Mutating a nanobody against a Campylobacterales cupin domain

Nonpolar side chains gain from being covered, whereas charged groups pay for losing their water unless a partner replaces it. A binder faced both demands on this cupin type-2 domain-containing protein from Campylobacterales, where the strands and loops of the site mix hydrophobic and charged residues. All structures and binding outcomes described here were computed, not measured.

Target sequence: MEKIVWQNDVFNGVTIAKLFDGPHSKEIRINLEKGAQMKEHKAPGAIMVQVLSGKVDFSVGNENVILGALDMITLEPNVMHALTALENSIVRLSLSKNDDVSRVFRVLKS

Starting nanobody (VHH): QVQLVESGGGSVQAGGSLRLSCAASGYIYGIESMAWFRQAPGKGDERVAVINISDGSKNYADSVKGRFTISQDNAKNTVYLQMNSLKPEDTALYYCASIDFDSISGGFDNWGQGTQVTVSS

The predicted pose of the binder on its target:
Amino acid sequence: MEKIVWQNDVFNGVTIAKLFDGPHSKEIRINLEKGAQMKEHKAPGAIMVQVLSGKVDFSVGNENVILGALDMITLEPNVMHALTALENSIVRLSLSKNDDVSRVFRVLKS
Amino acid sequence: QVQLVESGGGSVQAGGSLRLSCAASGYIYGIESMAWFRQAPGKGDERVAVINISDGSKNYADSVKGRFTISQDNAKNTVYLQMNSLKPEDTALYYCASIDFDSISGGFDNWGQGTQVTVSS
């Protein structure tokens, strides 16, 4: 059992910390200073991006979505995206290491 | 893209010391870990030392424990390999590698070209 502490009130541009690297996911805290941007990029696996505090303008292609505290967006692998902090923000980035969901579904159907 | 440039290689007599440097550039957001590998003539690659950039934790191959020290300078995004008590068996091409923060492969994402270390008896 491992407690992950997400709170960090230091905001200076974009800062990133790996908080957990487990068998199913890699968990990363991103602190974004108000006005800071993570320019368009992609991740090699499926991701979940949750705003833990603050407000983020999240873009994919020609679409923008405003994410407030507790809001989450999910992306397939290799989808280009960008983030702009509208306020000082703490963001959880969860990267999936996949396969266990498929195993559970097989057991349920058998 | 992340680029890794090694320096500090050269020739030294057995018992001597060398300090290798690996400078990282071109990363957008950060590097999770950096490592030193070596490839000796007629042998496969050996992972010599690994450092986690965020917490400073370190791991070494048994063949170099007590003789080699990995360290970092976060202000310059550089890792070092201090090699003491060098042996002819340490002769190899030494190269660095890095893991991106968003990597899920379990392996190293970026590789340098290497710097030669030659230890004469």

Residues were numbered sequentially along each chain, not by an antibody scheme. Every mutation was made in the nanobody, and each trial was compared with the parent, the best design up to that point. The starting design could not be placed on the target with confidence.

Trial 1 made p.Ile104Met in CDR3 and gave a poorer predicted binder. Methionine replaced a branched hydrophobic side chain with a longer, more flexible one. Neither version had a reliable pose, so no contact could explain the difference, and Ile104 stayed.

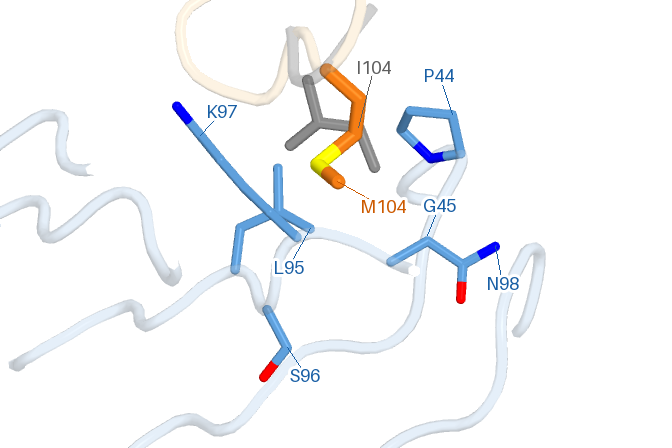
The p.Ile104Met mutation near target Pro44, Leu95 and Lys97, with the old side chain in gray, the new one in orange and target residues in blue. Only one of the repeated predictions is pictured each time, with dashes for its possible hydrogen bonds; the description keeps to bonds found in a majority of the models.

In trial 2, p.Phe101His, also in CDR3, was predicted to be damaging. Histidine kept a flat ring but made it smaller and more polar. The placement remained uncertain, leaving the cause unresolved, and the parent kept Phe101.

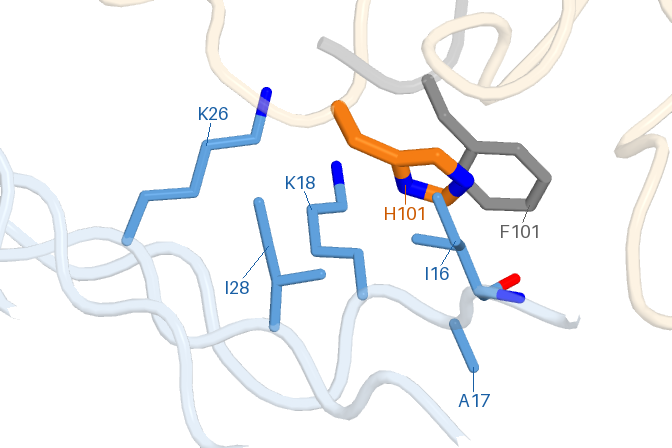
The p.Phe101His mutation with target Ile16, Ala17, Lys18 and Lys26.

Trial 3 tested p.Tyr29Ser in CDR1, and the variant was a poorer predicted binder. Serine preserved a hydroxyl while giving up the ring and most of the reach. With no dependable model of either complex, the loss could not be traced to a contact. Tyr29 was retained.

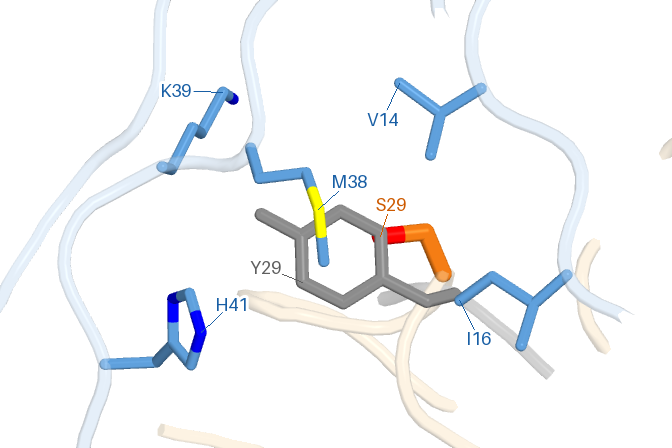
The p.Tyr29Ser mutation with target Val14, Met38 and Lys39.

Trial 4 introduced p.Asp102Leu in CDR3, which was predicted to be advantageous. The nanobody now took up a defined position, with Leu102 resting against Leu93 on a target strand. A carboxylate is costly to bury beside a hydrocarbon side chain, so replacing it with a medium-sized nonpolar group probably let the loop settle there. This design became the parent.

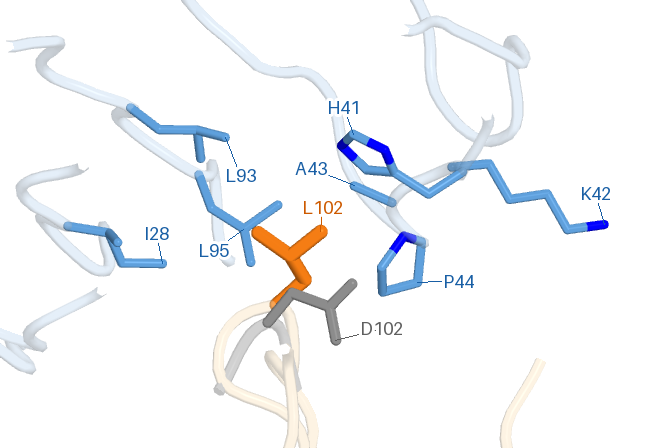
The p.Asp102Leu mutation with target Ile28, His41, Leu93 and Leu95.

Trial 5 combined p.Ser33Thr in CDR1 with p.Ile99Lys, p.Ile104Leu and p.Phe108Tyr in CDR3. The set was predicted to be tolerated, with no clear gain. Nanobody positions 33, 99 and 108 had no persistent contact with the target before or after, and Leu104 lay against target Pro44, Leu95 and Lys97 just as isoleucine had. A hydrogen bond from the backbone of nanobody Asp100 to target Lys26 disappeared without an evident net cost. The parent was unchanged.

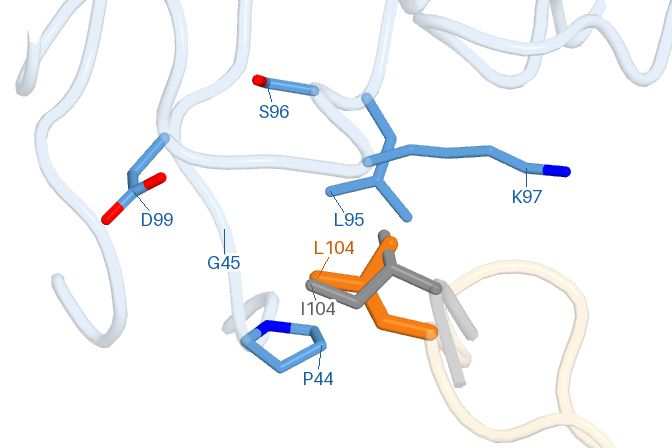
The p.Ile104Leu mutation with target Pro44, Leu95 and Lys97.

A single CDR1 mutation, p.Gly30Leu, gave a better predicted binder in trial 6. Glycine had only grazed target Ile16, while leucine made light contact with both Ile16 and Met38. Nearby, nanobody Tyr27 came to lie against target Lys39. The added nonpolar surface may have helped, as may a less flexible loop once glycine was gone. Leu30 was carried forward.

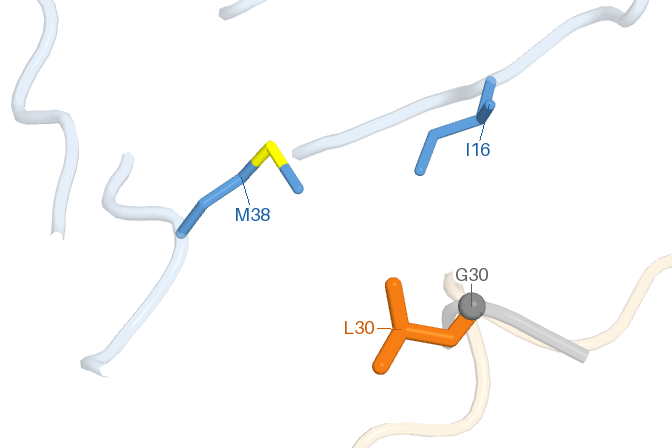
The p.Gly30Leu mutation with target Ile16 and Met38.

Trial 7 made p.Glu32Asn, p.Phe101Met, p.Ser103Thr and p.Ile104Met together, and the combination was predicted to be severely damaging. In the parent, Glu32 of CDR1 lay against target Lys18 and formed salt bridges with Lys18 and Lys26. Phe101 covered target Ile16, Ala17 and Lys18, the backbones of Phe101 and Ser103 hydrogen-bonded to Lys26, and Ile104 met Pro44, Leu95 and Lys97. The variant could no longer be positioned reliably. Losing both a charge and an aromatic ring was a plausible cause, but the blame could not be divided, and all the mutations were dropped.

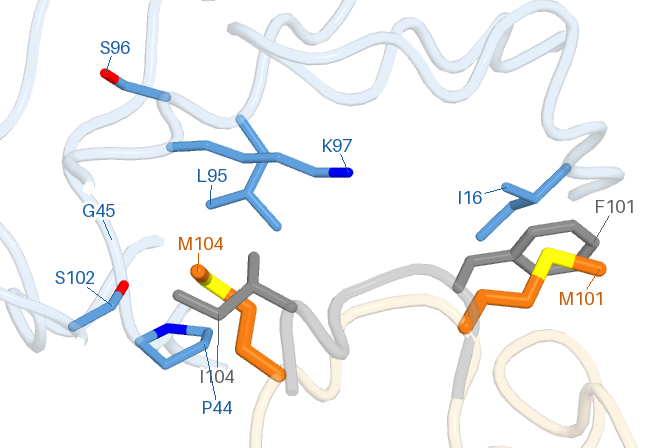
The p.Ile104Met and p.Phe101Met mutations with target Ile16, Pro44, Leu95 and Lys97.

Trial 8 paired p.Tyr29Phe with p.Phe101Tyr and produced a poorer predicted binder. Tyr29 had lain against target Val14 and Met38 while hydrogen-bonding to the backbone of Lys39. Phenylalanine, lacking the hydroxyl, kept only Met38, and nanobody Tyr27 also lost its contact with Lys39. Tyr101 preserved the contacts of Phe101 and added a hydrogen bond to the backbone of target Ile16. The contacts pointed toward a loosened CDR1, although the two mutations were not separated. Neither was kept.

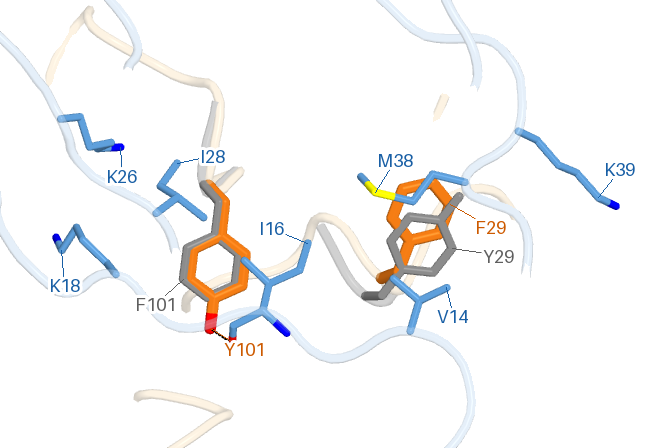
The p.Phe101Tyr and p.Tyr29Phe mutations with target Val14, Ile16, Lys18, Met38 and Lys39.

In trial 9, p.Phe101Leu alone was predicted to be damaging. Leucine still met target Ile16 and Lys18 and kept the backbone hydrogen bond to Lys26, but it no longer covered Ala17. A new contact between nanobody Tyr29 and Ile16 did not make up the difference. A broad, nonpolar ring seemed to suit this stretch of strand, which would also fit the earlier result with histidine. Phe101 remained.

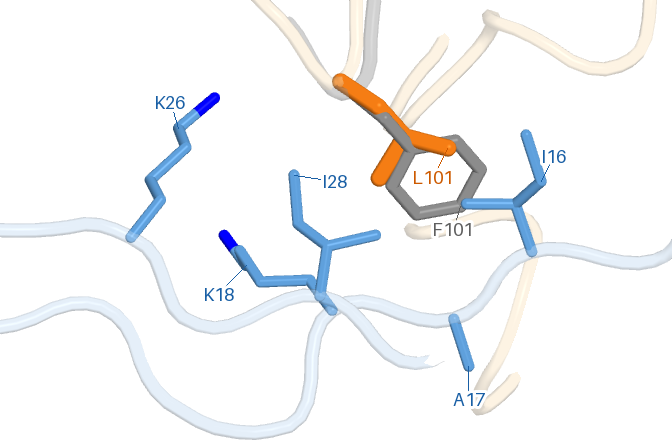
The p.Phe101Leu mutation with target Ile16, Ala17, Lys18 and Lys26.

With p.Leu102Trp, trial 10 yielded a far poorer predicted binder. Leucine had rested on target Leu93 alone, whereas tryptophan also reached Ile28, Met38, His41 and Ala43. The wider contact did not explain the result. One possibility was that the rigid indole was too bulky to fit without disturbing the rest of the interface. The parent kept leucine.

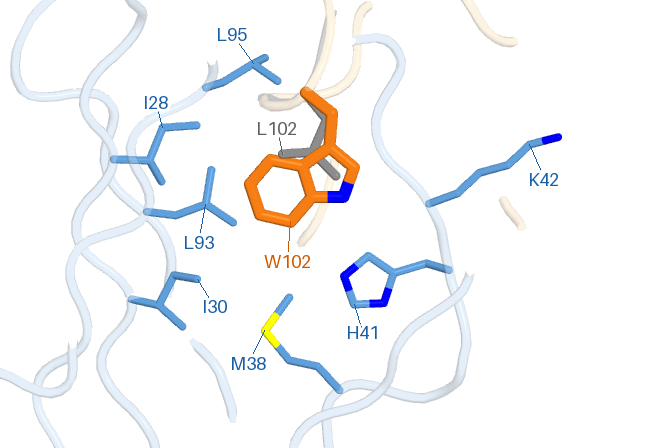
The p.Leu102Trp mutation with target Ile28, Met38, His41 and Leu93.

Trial 11 tested p.Glu32Trp, which was predicted to be highly damaging. Glutamate had paired with target Lys18 and Lys26, and with a large neutral ring in its place the model no longer settled on a trustworthy pose. The pose had also been lost in the variant containing Asn32, suggesting that a negative charge here helped to locate the nanobody, though bulk could have added to the harm. Glu32 stayed.

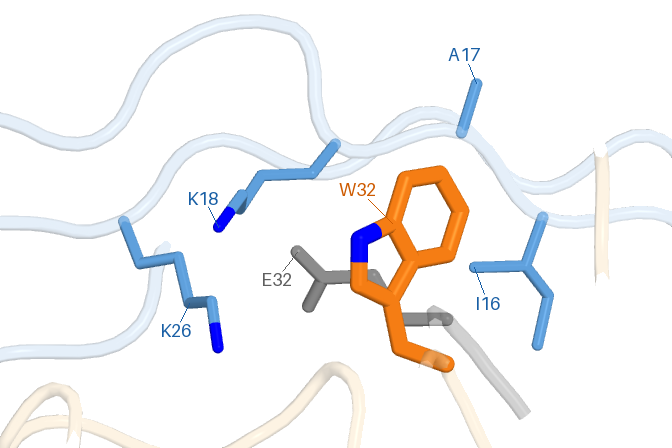
The p.Glu32Trp mutation with target Lys18 and Lys26.

Trial 12 joined p.Glu32Asp to p.Gly107Asp in CDR3, and the result was a poorer predicted binder. Aspartate at position 32 kept the salt bridge to target Lys18 but lost both the packing against that residue and the bridge to Lys26. Position 107 made no lasting target contact in either form. The shorter reach of Asp32 was the likelier cause, although this trial could not establish that. Both mutations were set aside.

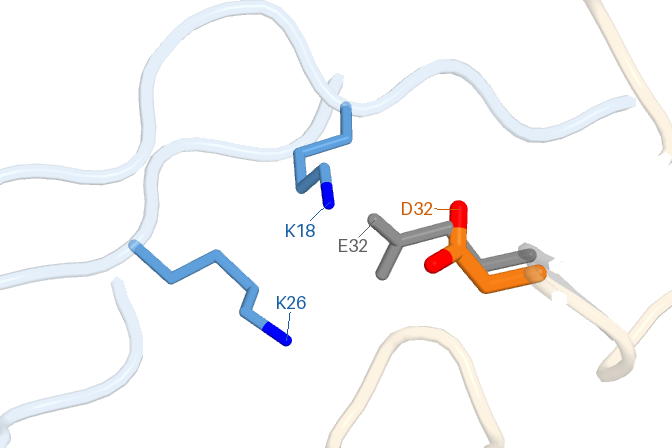
The p.Glu32Asp mutation with target Lys18 and Lys26.

In trial 13, the CDR1 pair p.Tyr29Ile and p.Leu30Ser was predicted to be damaging. Ile29 still met target Val14, but the contact with Met38 and the hydrogen bond to the Lys39 backbone were gone. Ser30 gave up leucine's light hold on Ile16 and Met38. Both mutations withdrew cover from the same hydrophobic patch, so either could have contributed. The parent stood.

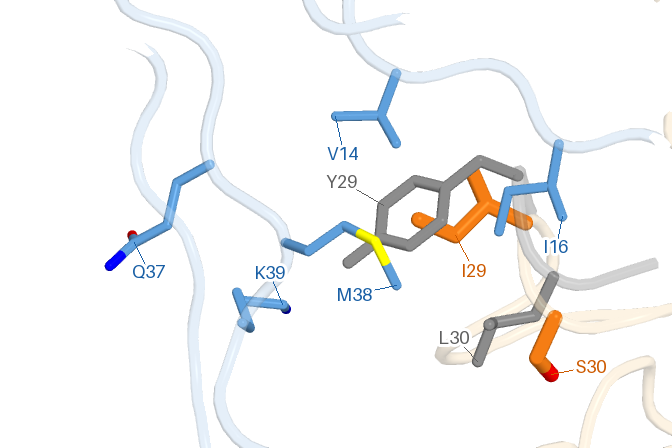
The p.Tyr29Ile and p.Leu30Ser mutations with target Val14, Ile16, Met38 and Lys39.

Trial 14 brought together p.Tyr27Gln in CDR1 and p.Ile104Leu, giving a better predicted binder. Where tyrosine had leaned on target Lys39, glutamine hydrogen-bonded to that residue's backbone, an interaction well suited to a flexible amide. Leu104 kept the contacts with target Pro44, Leu95 and Lys97, while nanobody Glu32 stopped packing against Lys18. The new hydrogen bond was an appealing explanation, but neither mutation was tested alone. Both entered the parent.

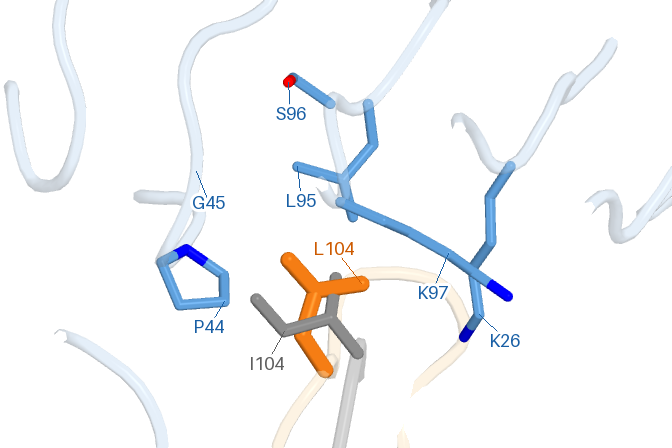
The p.Ile104Leu mutation with target Pro44, Gly45, Leu95 and Lys97.

Trial 15 made p.Ser33Thr in CDR1 and p.Ser57Thr in CDR2, which together were predicted to be tolerated and left the design about level with the parent. Each added a methyl group at a position with no sustained target contact before or after, so there was probably little for either to affect. They were not adopted.

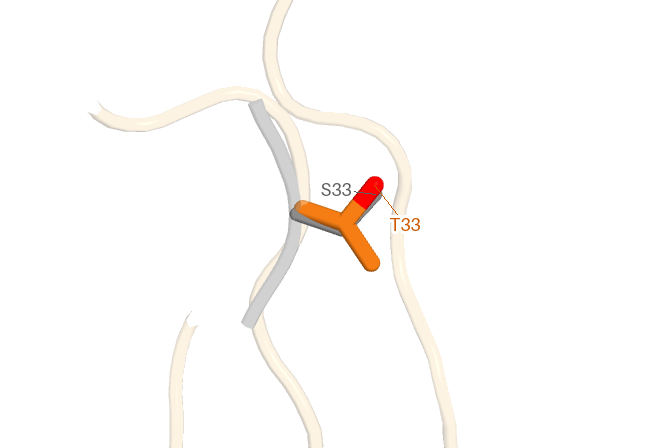
The p.Ser33Thr mutation, with no target residue near enough to be drawn.

On its own in trial 16, p.Gly107Asp made essentially no difference to predicted binding. Neither glycine nor aspartate engaged the target consistently. Although the parent had changed since trial 12, this strengthened the inference that shortening Glu32 had caused the loss there. Gly107 was kept.

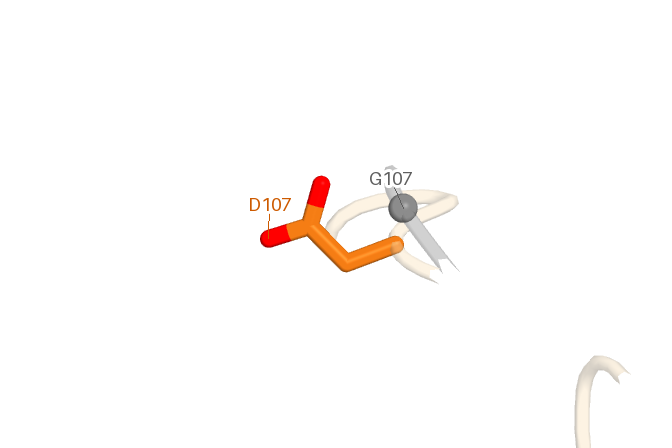
The p.Gly107Asp mutation, with no target residue within drawing range.

Trial 17 combined p.Leu30Phe, p.Ser57Thr, p.Ile99Lys and p.Asp100Ser, and the set was predicted to be advantageous. Leu30 had only brushed target Ile16 and Met38, whereas Phe30 packed against both and extended to His41. Nanobody positions 57 and 99 still lacked stable target contacts, and Ser100 skimmed Lys26 as aspartate had. Nanobody Leu102 lost its contact with target Leu93. Fuller coverage of the hydrophobic patch by the ring was the most visible gain, but no variant isolated it. The whole set was carried forward.

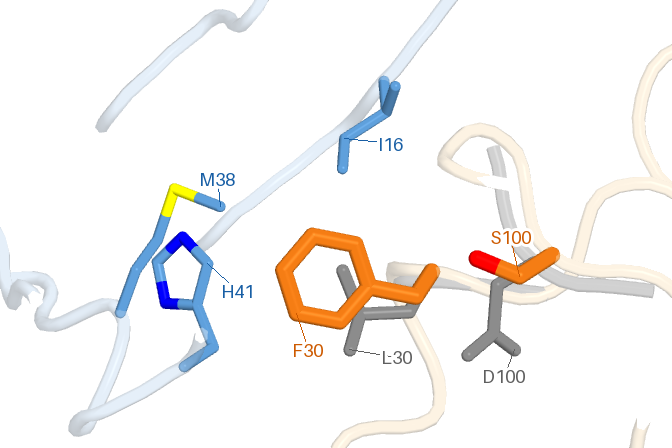
The p.Leu30Phe and p.Asp100Ser mutations, shown with target Ile16, Met38 and His41.

That design was the best of the run, a far better predicted binder than the start, with a confidently modelled interface. It differed from the start by p.Tyr27Gln, p.Gly30Phe, p.Ser57Thr, p.Ile99Lys, p.Asp100Ser, p.Asp102Leu and p.Ile104Leu.

Final nanobody: QVQLVESGGGSVQAGGSLRLSCAASGQIYFIESMAWFRQAPGKGDERVAVINISDGTKNYADSVKGRFTISQDNAKNTVYLQMNSLKPEDTALYYCASKSFLSLSGGFDNWGQGTQVTVSS

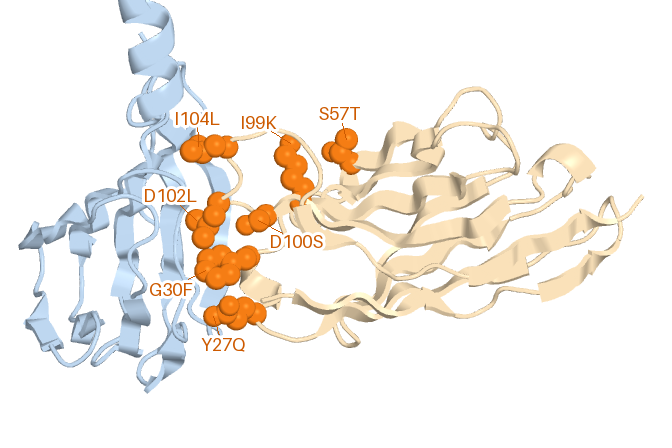
The whole final complex, with the target in pale blue, the nanobody in pale orange and side chains that differ from the start as orange spheres.

For this target, the predictions favored an interface carried by CDR1 and CDR3. In CDR1, they favored tyrosine at position 29, covering target Val14, Ile16 and Met38 while hydrogen-bonding to the Lys39 backbone, and a sizeable nonpolar side chain at 30, with phenylalanine spanning Ile16, Met38 and His41 in the best design. Glutamine at 27 offered a further hydrogen bond to the Lys39 backbone. At 32 the preference was for glutamate, which remained paired with target Lys18.

In CDR3, the predictions favored phenylalanine at 101 over target Ile16, Ala17 and Lys18, with the backbone at 101 and 103 available to Lys26. Leucine suited 102 better than aspartate or tryptophan, even though its Leu93 contact did not persist. A branched aliphatic side chain fitted at 104, against target Pro44 and Leu95. Positions 33, 57, 99, 107 and 108 showed no consistent contact and appeared more permissive.

The changes to avoid, on these predictions, were removing or shortening the acid at 32, giving up the tyrosine at 29, making 101 smaller or more polar, placing an acid or a very bulky ring at 102, and using methionine at 104.